Minibinder edits against a Deinococcus divergent 4Fe-4S mono-cluster domain-containing protein

Target sequence: MAQRDYEGEGITIHWNSDICQHSGICARGLASVFQPKERPWIKIENGTAQEISAVIDQCPSKALAYTLK

Starting binder, 93 residues: SEEEREREEAEVIVYWTTPEAFRETGSVEAAARLAVSYELKAGLSRRIIRERLRAIRRDALNGGRSPSMRSAFRGISLETIIRLADIQIELLR

Structure prediction before any mutation:
């Protein structure tokens, strides 16, 4: 399974590229963290656990998930 | 693997930059040039970018039915998607 984890302060982001529908909701909702023009495209250090979880909860395909620490 | 990670990242970048560049410019040629500039600035290899664009082109030729095509390219005609892919592939030769 092609899943990537991004470790941050108080949160880990789980990214599953296989089920992503590329809606762009995360990038438009929290551009400081989700930057599709960059590598890596998730800059987890640029957002709080609260900001990140709130945006990920809106992911339509659930390709993004998180674990709070 | 490193190449597998690059392919995953290319998918994210190409699906974002290509349709957004077209929505911003309204021009197939301007959008293709802008998208390629972002893809290369991100450090993706030309071969991997072309591989993704050929996959998008193939999907569009087959009716554009995948969830990613319907979502990322919403509101953009299949003909325009093919043109965007073809111009980028040429620029990346």

The site is mostly loops, with target R4 and W15 on strands and A27 and R28 on a helix. On the binder's first helix, E8 and E9 form salt bridges with target R4 and R39, V12 sits against target W15, P36 and W41, and W16 lies across target G24, A27 and P36. The end of binder helix 2 meets target K37 and R39, while helix 4 meets the target's C20 to S23 loop.

All structures here are models, and all binding effects are computed from them rather than measured. Edits are always in the binder, and each variant is built on the best design so far, called the reference.

1. With E9L and A72D, the prediction is a large regression from the reference. The model cannot place this variant reliably. Leucine cannot keep binder E9's salt bridge to target R39, a plausible cost, but aspartate also puts a charge where binder A72 grazed target Q21 and H22.

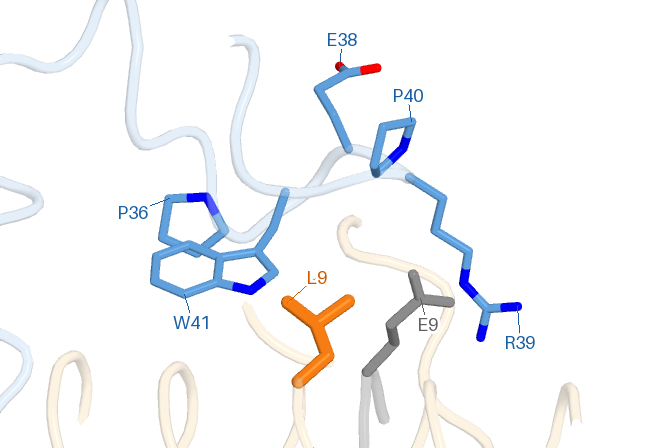
E9L near target P36, R39 and W41, with the old side chain gray, the new one orange and target residues blue. Each close-up shows one of several predicted models, with close polar atoms joined by dashes; only those that persist from model to model count as bonds in the text.

2. Binding after E4L and A42S is predicted to be stronger. Binder position 4 only brushes target R4 either way. At the end of helix 2, binder S42 hydrogen-bonds to target R39 through its backbone, while neighboring G43 loses such a bond. Binder E8 also gains a hydrogen bond to target S17. Neither edit can be credited alone, and both carry forward.

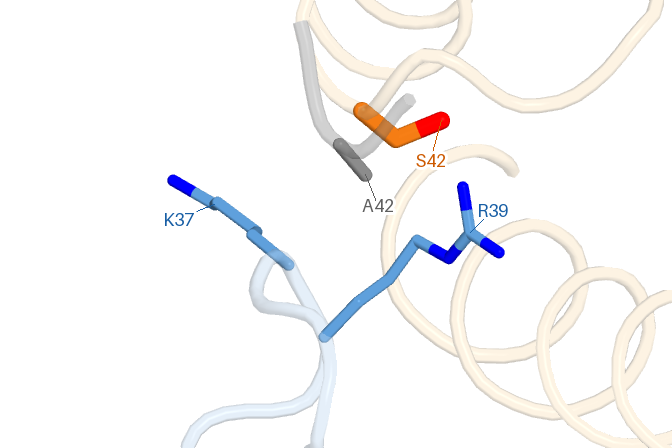
A42S with target K37 and R39.

3. For R5A, E8D, E9D and P67I, predicted affinity declines sharply, and the binding geometry is uncertain. Aspartate keeps the charge of binder E8 and E9 but is one carbon shorter, so reach toward target R4 and R39 may matter. The variant also replaces the binder arginine beside target R4 and the proline against target Q21.

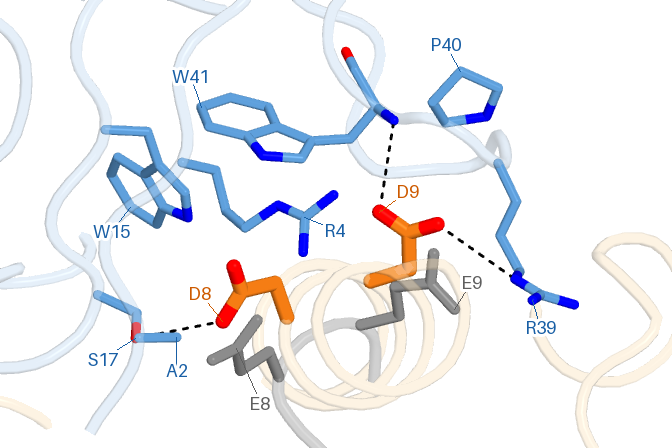
E8D and E9D near target R4, S17 and R39.

4. Judged against the reference, R5Q with E9P confers greatly diminished predicted binding. No dependable arrangement emerges. Glutamine removes binder R5's like-charge pairing with target R4, but proline removes the acid facing target R39 and probably distorts helix 1.

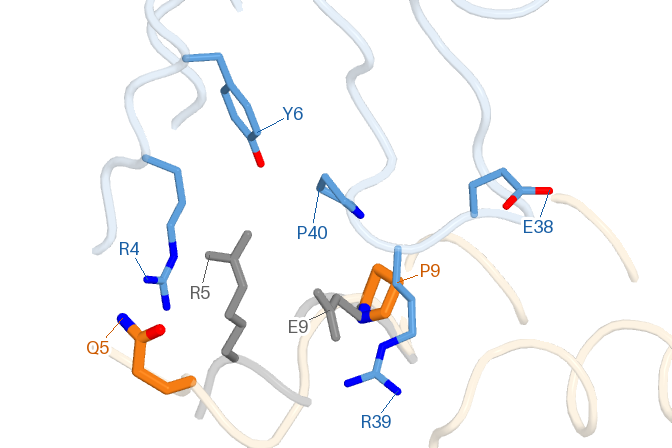
R5Q and E9P near target R4 and R39, with the variant laid onto the earlier design's pose.

5. Together, R5D, W16L and S71L greatly decrease the binder's predicted affinity, leaving its placement unclear. Aspartate should suit target R4, but leucine is unlikely to replace the broad ring of binder W16, which covers target G24, A27, R28, P36 and K37. Added bulk at binder position 71, against target Q21, could also contribute.

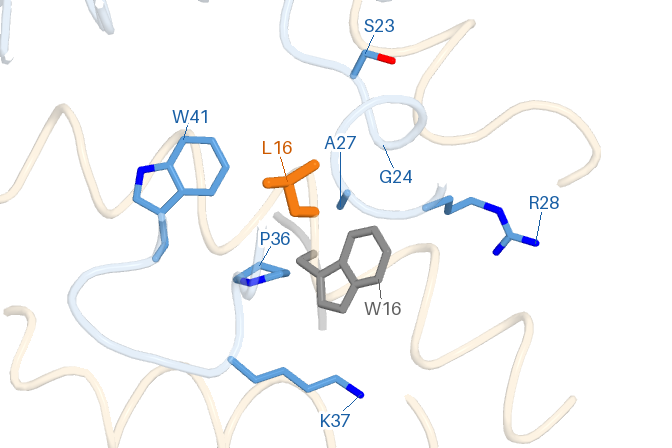
W16L among target G24, A27, R28, P36 and K37.

6. The E11R, Y38E and R52T variant shows improved predicted binding. Binder E38, on helix 2, keeps the tyrosine's contact with target K37 and adds a salt bridge. That is the likeliest gain, though it is not isolated: binder R11 gives up a hydrogen bond to target H22, position 52 has no lasting target contact, and binder E2 loses a salt bridge to target R39. All three edits enter the reference.

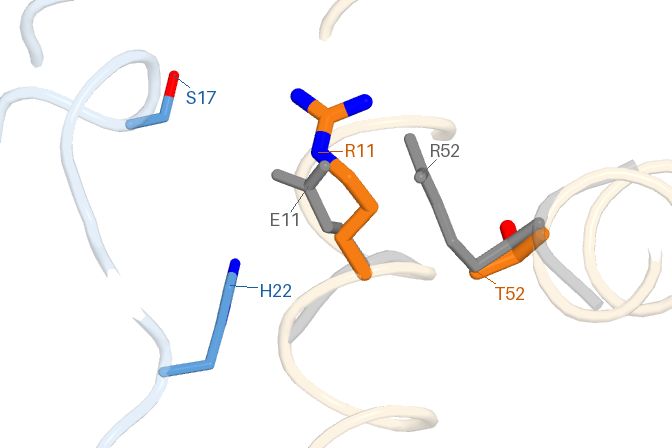
E11R and R52T, shown with target S17 and H22.

7. With R11M, T17K, E38S and S68H, the prediction is a steep regression, without a trustworthy complex. Target K37 loses its acidic partner and has a lysine placed beside it, which probably repels. Histidine also replaces the small binder S68 that hydrogen-bonded to the backbone of target C20.

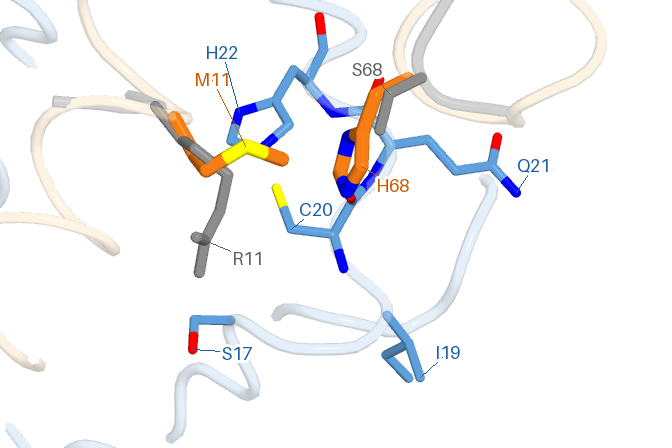
S68H and R11M near target S17, C20 and H22, with the variant laid onto the earlier design's pose.

8. Binding after E8L and R11M is predicted to be much weaker, and the model settles on no clear fit. Binder R11 had only fleeting contacts, so E8L is the stronger suspect: leucine can form neither the salt bridge to target R4 nor the side-chain hydrogen bond to target S17.

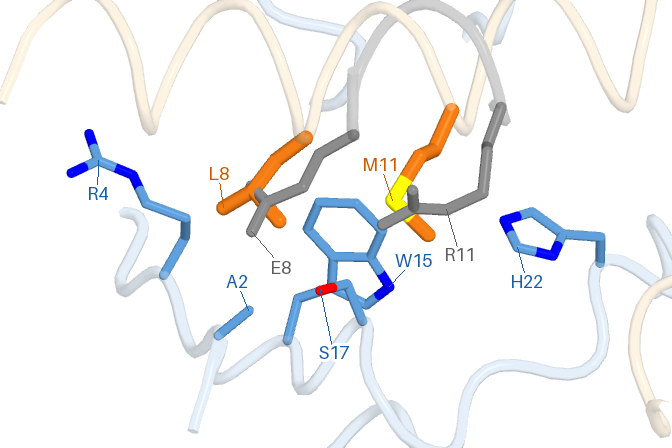
E8L and R11M near target R4, S17 and H22.

9. For E9A and W16Y, predicted affinity falls far below the reference. How this variant would sit is unresolved. Alanine drops the salt bridge to target R39, and tyrosine, though aromatic, offers less surface than tryptophan to the patch around target A27 and P36. Either could be responsible.

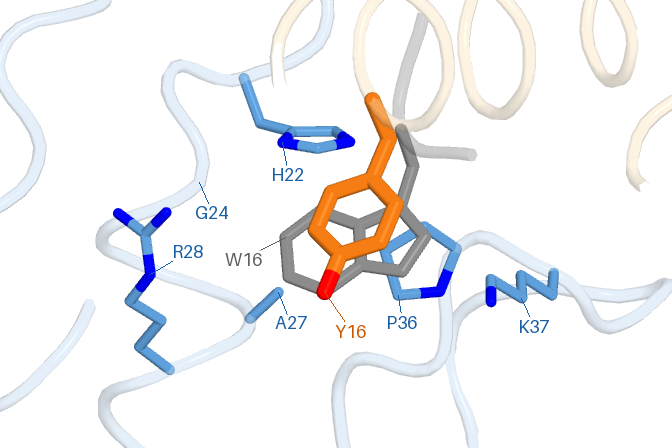
W16Y among target G24, A27, R28, P36 and K37.

10. Against the reference, E20H with A72Q confers much poorer predicted binding, again without a reliable placement. Binder E20, on helix 1, had a salt bridge to target R28 that mostly neutral histidine would not replace. Binder A72 lay against target H22, where glutamine may be too large.

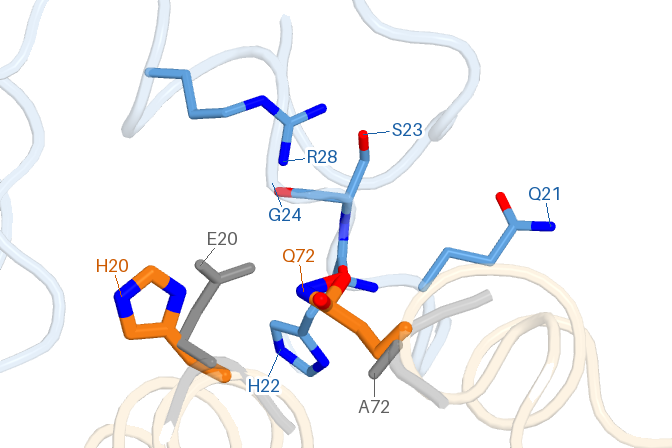
A72Q and E20H near target H22 and R28.

11. Combined, R5M, E8D and S42R sharply decrease predicted affinity. Binder M5 still touches target R4, and D8 keeps the bonds to target R4 and S17. Binder R42 hydrogen-bonds to the backbone of target K37 but also pairs with the binder's own E38, which loses its salt bridge to that lysine. This internal competition may be the cost, even though binder E20 picks up a bridge to target K37.

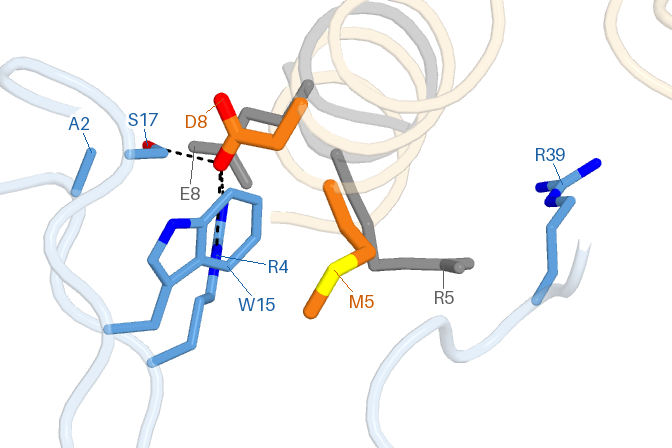
E8D and R5M near target R4, W15 and S17.

12. The R5H and E9H variant shows greatly reduced predicted binding. Binder H5 hydrogen-bonds to target R4, and H9 to the backbone of target P36 and E38. However, target R39 loses both its salt bridge from position 9 and its hydrogen bond from binder S42. The new neutral bonds apparently do not compensate.

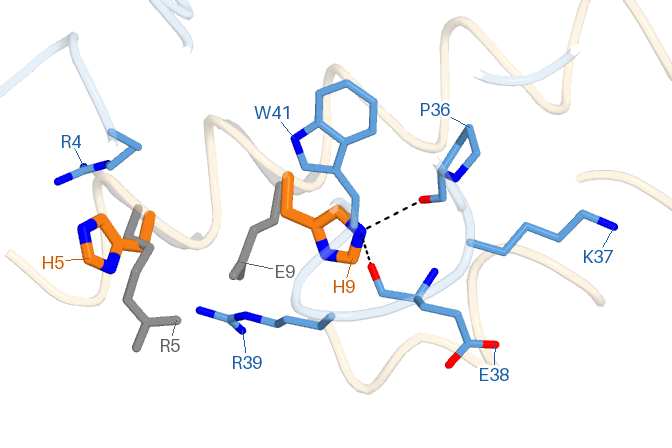
E9H and R5H near target R4, P36, E38 and R39.

13. With V12I and G43L, the prediction is a large regression. Binder I12 meets the same target W15, P36 and W41 as valine, and position 43 still only skims target R39. Binder I13 leaves target K37, while S68 gains a hydrogen bond to target H22. These contacts explain little, though crowding at 12 or losing a flexible loop glycine could matter.

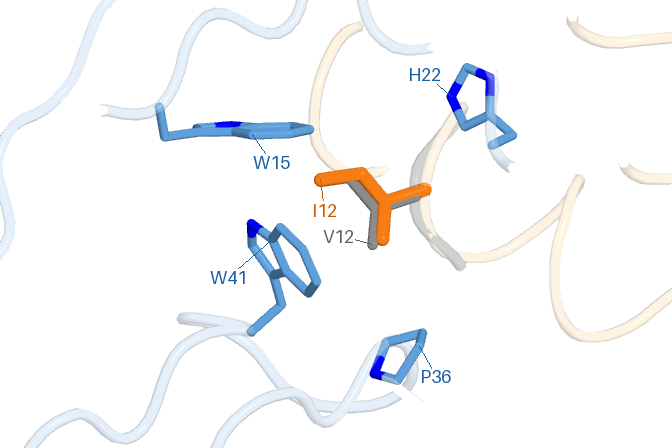
V12I with target W15, H22, P36 and W41.

14. Binding after E6K and E8K is predicted to be far weaker. Binder K8 rests against target A2 and S17 but loses glutamate's bonds to target R4 and S17, while binder K6 lies at the fringe of target R39. Two charge reversals near arginines probably outweigh the hydrogen bonds binder S71 gains to the backbone of target Q21 and S23.

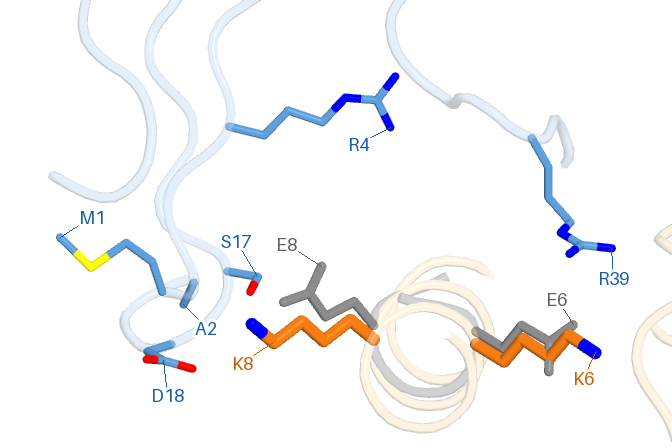
E8K and E6K near target R4, S17 and R39.

15. For R11A and S68G, predicted affinity declines. Binder position 11 is peripheral before and after. Glycine at 68 loses the hydrogen bond to the backbone of target C20 and may loosen helix 4. Binder T17, E38 and S42 also lose contacts at target K37 and R39, so the cost may be spread out.

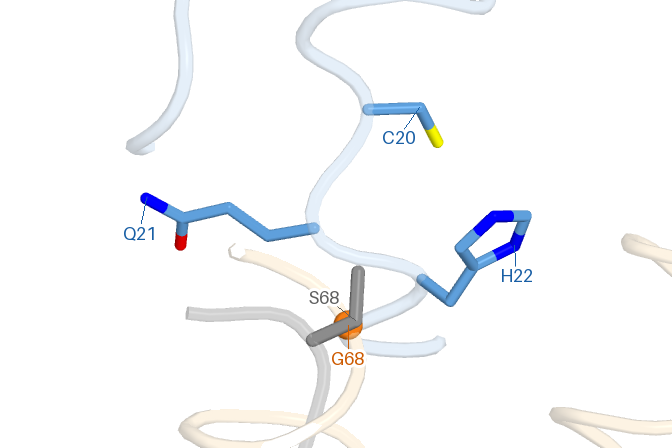
S68G beside target C20, Q21 and H22.

16. Judged against the reference, E9Q with R11L confers diminished predicted binding. Binder L11 only grazes target H22, much as arginine did. Binder Q9 still lies against target R39 but forms no salt bridge. Since glutamine nearly matches glutamate in shape, this suggests that the charge itself matters.

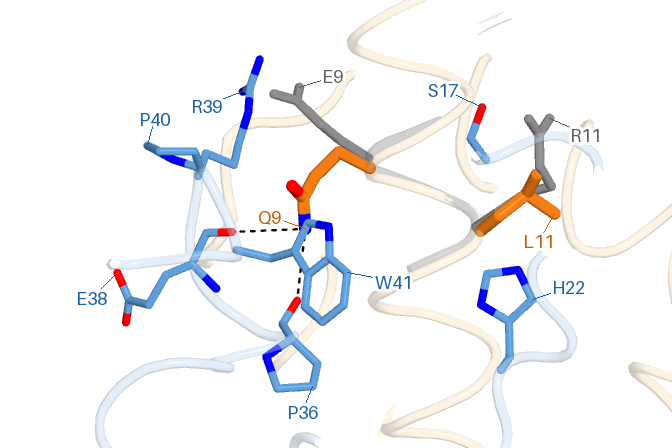
E9Q and R11L near target S17, H22 and R39.

17. Together, V14I, T18V, M69L and S71V increase predicted affinity. Only binder position 71 touches the target steadily: serine met target Q21, and valine covers both Q21 and S23, perhaps a snugger fit. Binder G43 regains its backbone bond to target R39 and S68 settles against target Q21, though binder T17 leaves target K37. The other edits may help by stabilizing the helices. All four carry forward.

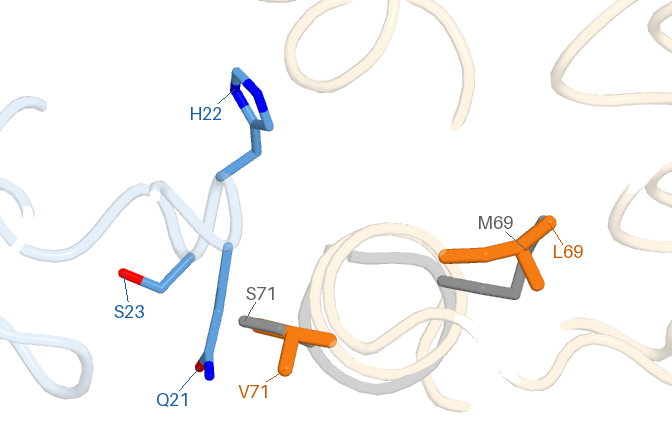
S71V and M69L, shown with target Q21, H22 and S23.

18. The V12L, I13V and W16S variant shows much reduced predicted binding. Binder L12 keeps valine's partners, but V13 pulls back from target K37, and S16 retains only target P36 from tryptophan's broad patch. Binder E38 also loses its salt bridge to target K37. The lost nonpolar coverage is the likeliest cause.

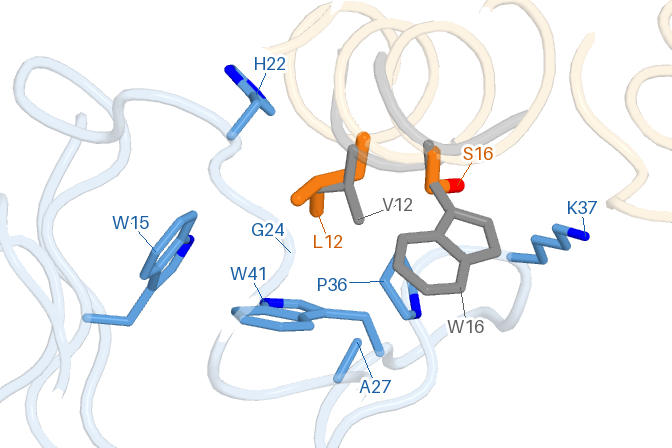
V12L and W16S near target W15, A27, P36 and W41.

The best design overall is variant 17, carrying E4L, E11R, V14I, T18V, Y38E, A42S, R52T, M69L and S71V. Its modelled interface is confident, and it is predicted to bind far better than the start.

Final binder: SEELREREEARVIIYWTVPEAFRETGSVEAAARLAVSEELKSGLSRRIIRETLRAIRRDALNGGRSPSLRVAFRGISLETIIRLADIQIELLR

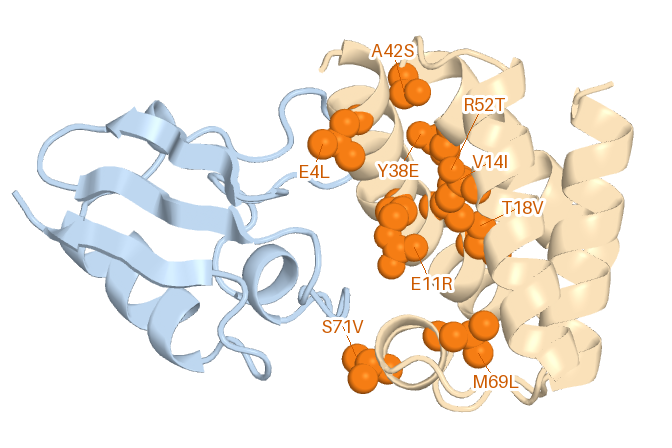
The final complex, with the target pale blue, the binder pale orange and side chains that differ from the start as orange spheres.

The predictions favor a binder that surrounds a nonpolar center with acids, although every variant combines edits, so each position's role is inferred. Glutamates at binder positions 8, 9 and 38 pair with target R4, R39 and K37, and the final model adds binder E6 to target R39. In the center, the favored residues are a compact V12 against target W15, P36 and W41, I13 against target K37, and a broad W16 across the A27 and P36 patch.

At the edges, the models favor binder S42 and G43, whose backbones bond to target R39, a small hydrogen-bonding S68 at target C20, and V71 against target Q21 and S23. They argue against neutralizing or reversing the interface acids, shrinking W16, enlarging positions 12, 43 or 72, and adding a basic residue that can draw binder E38 away from target K37.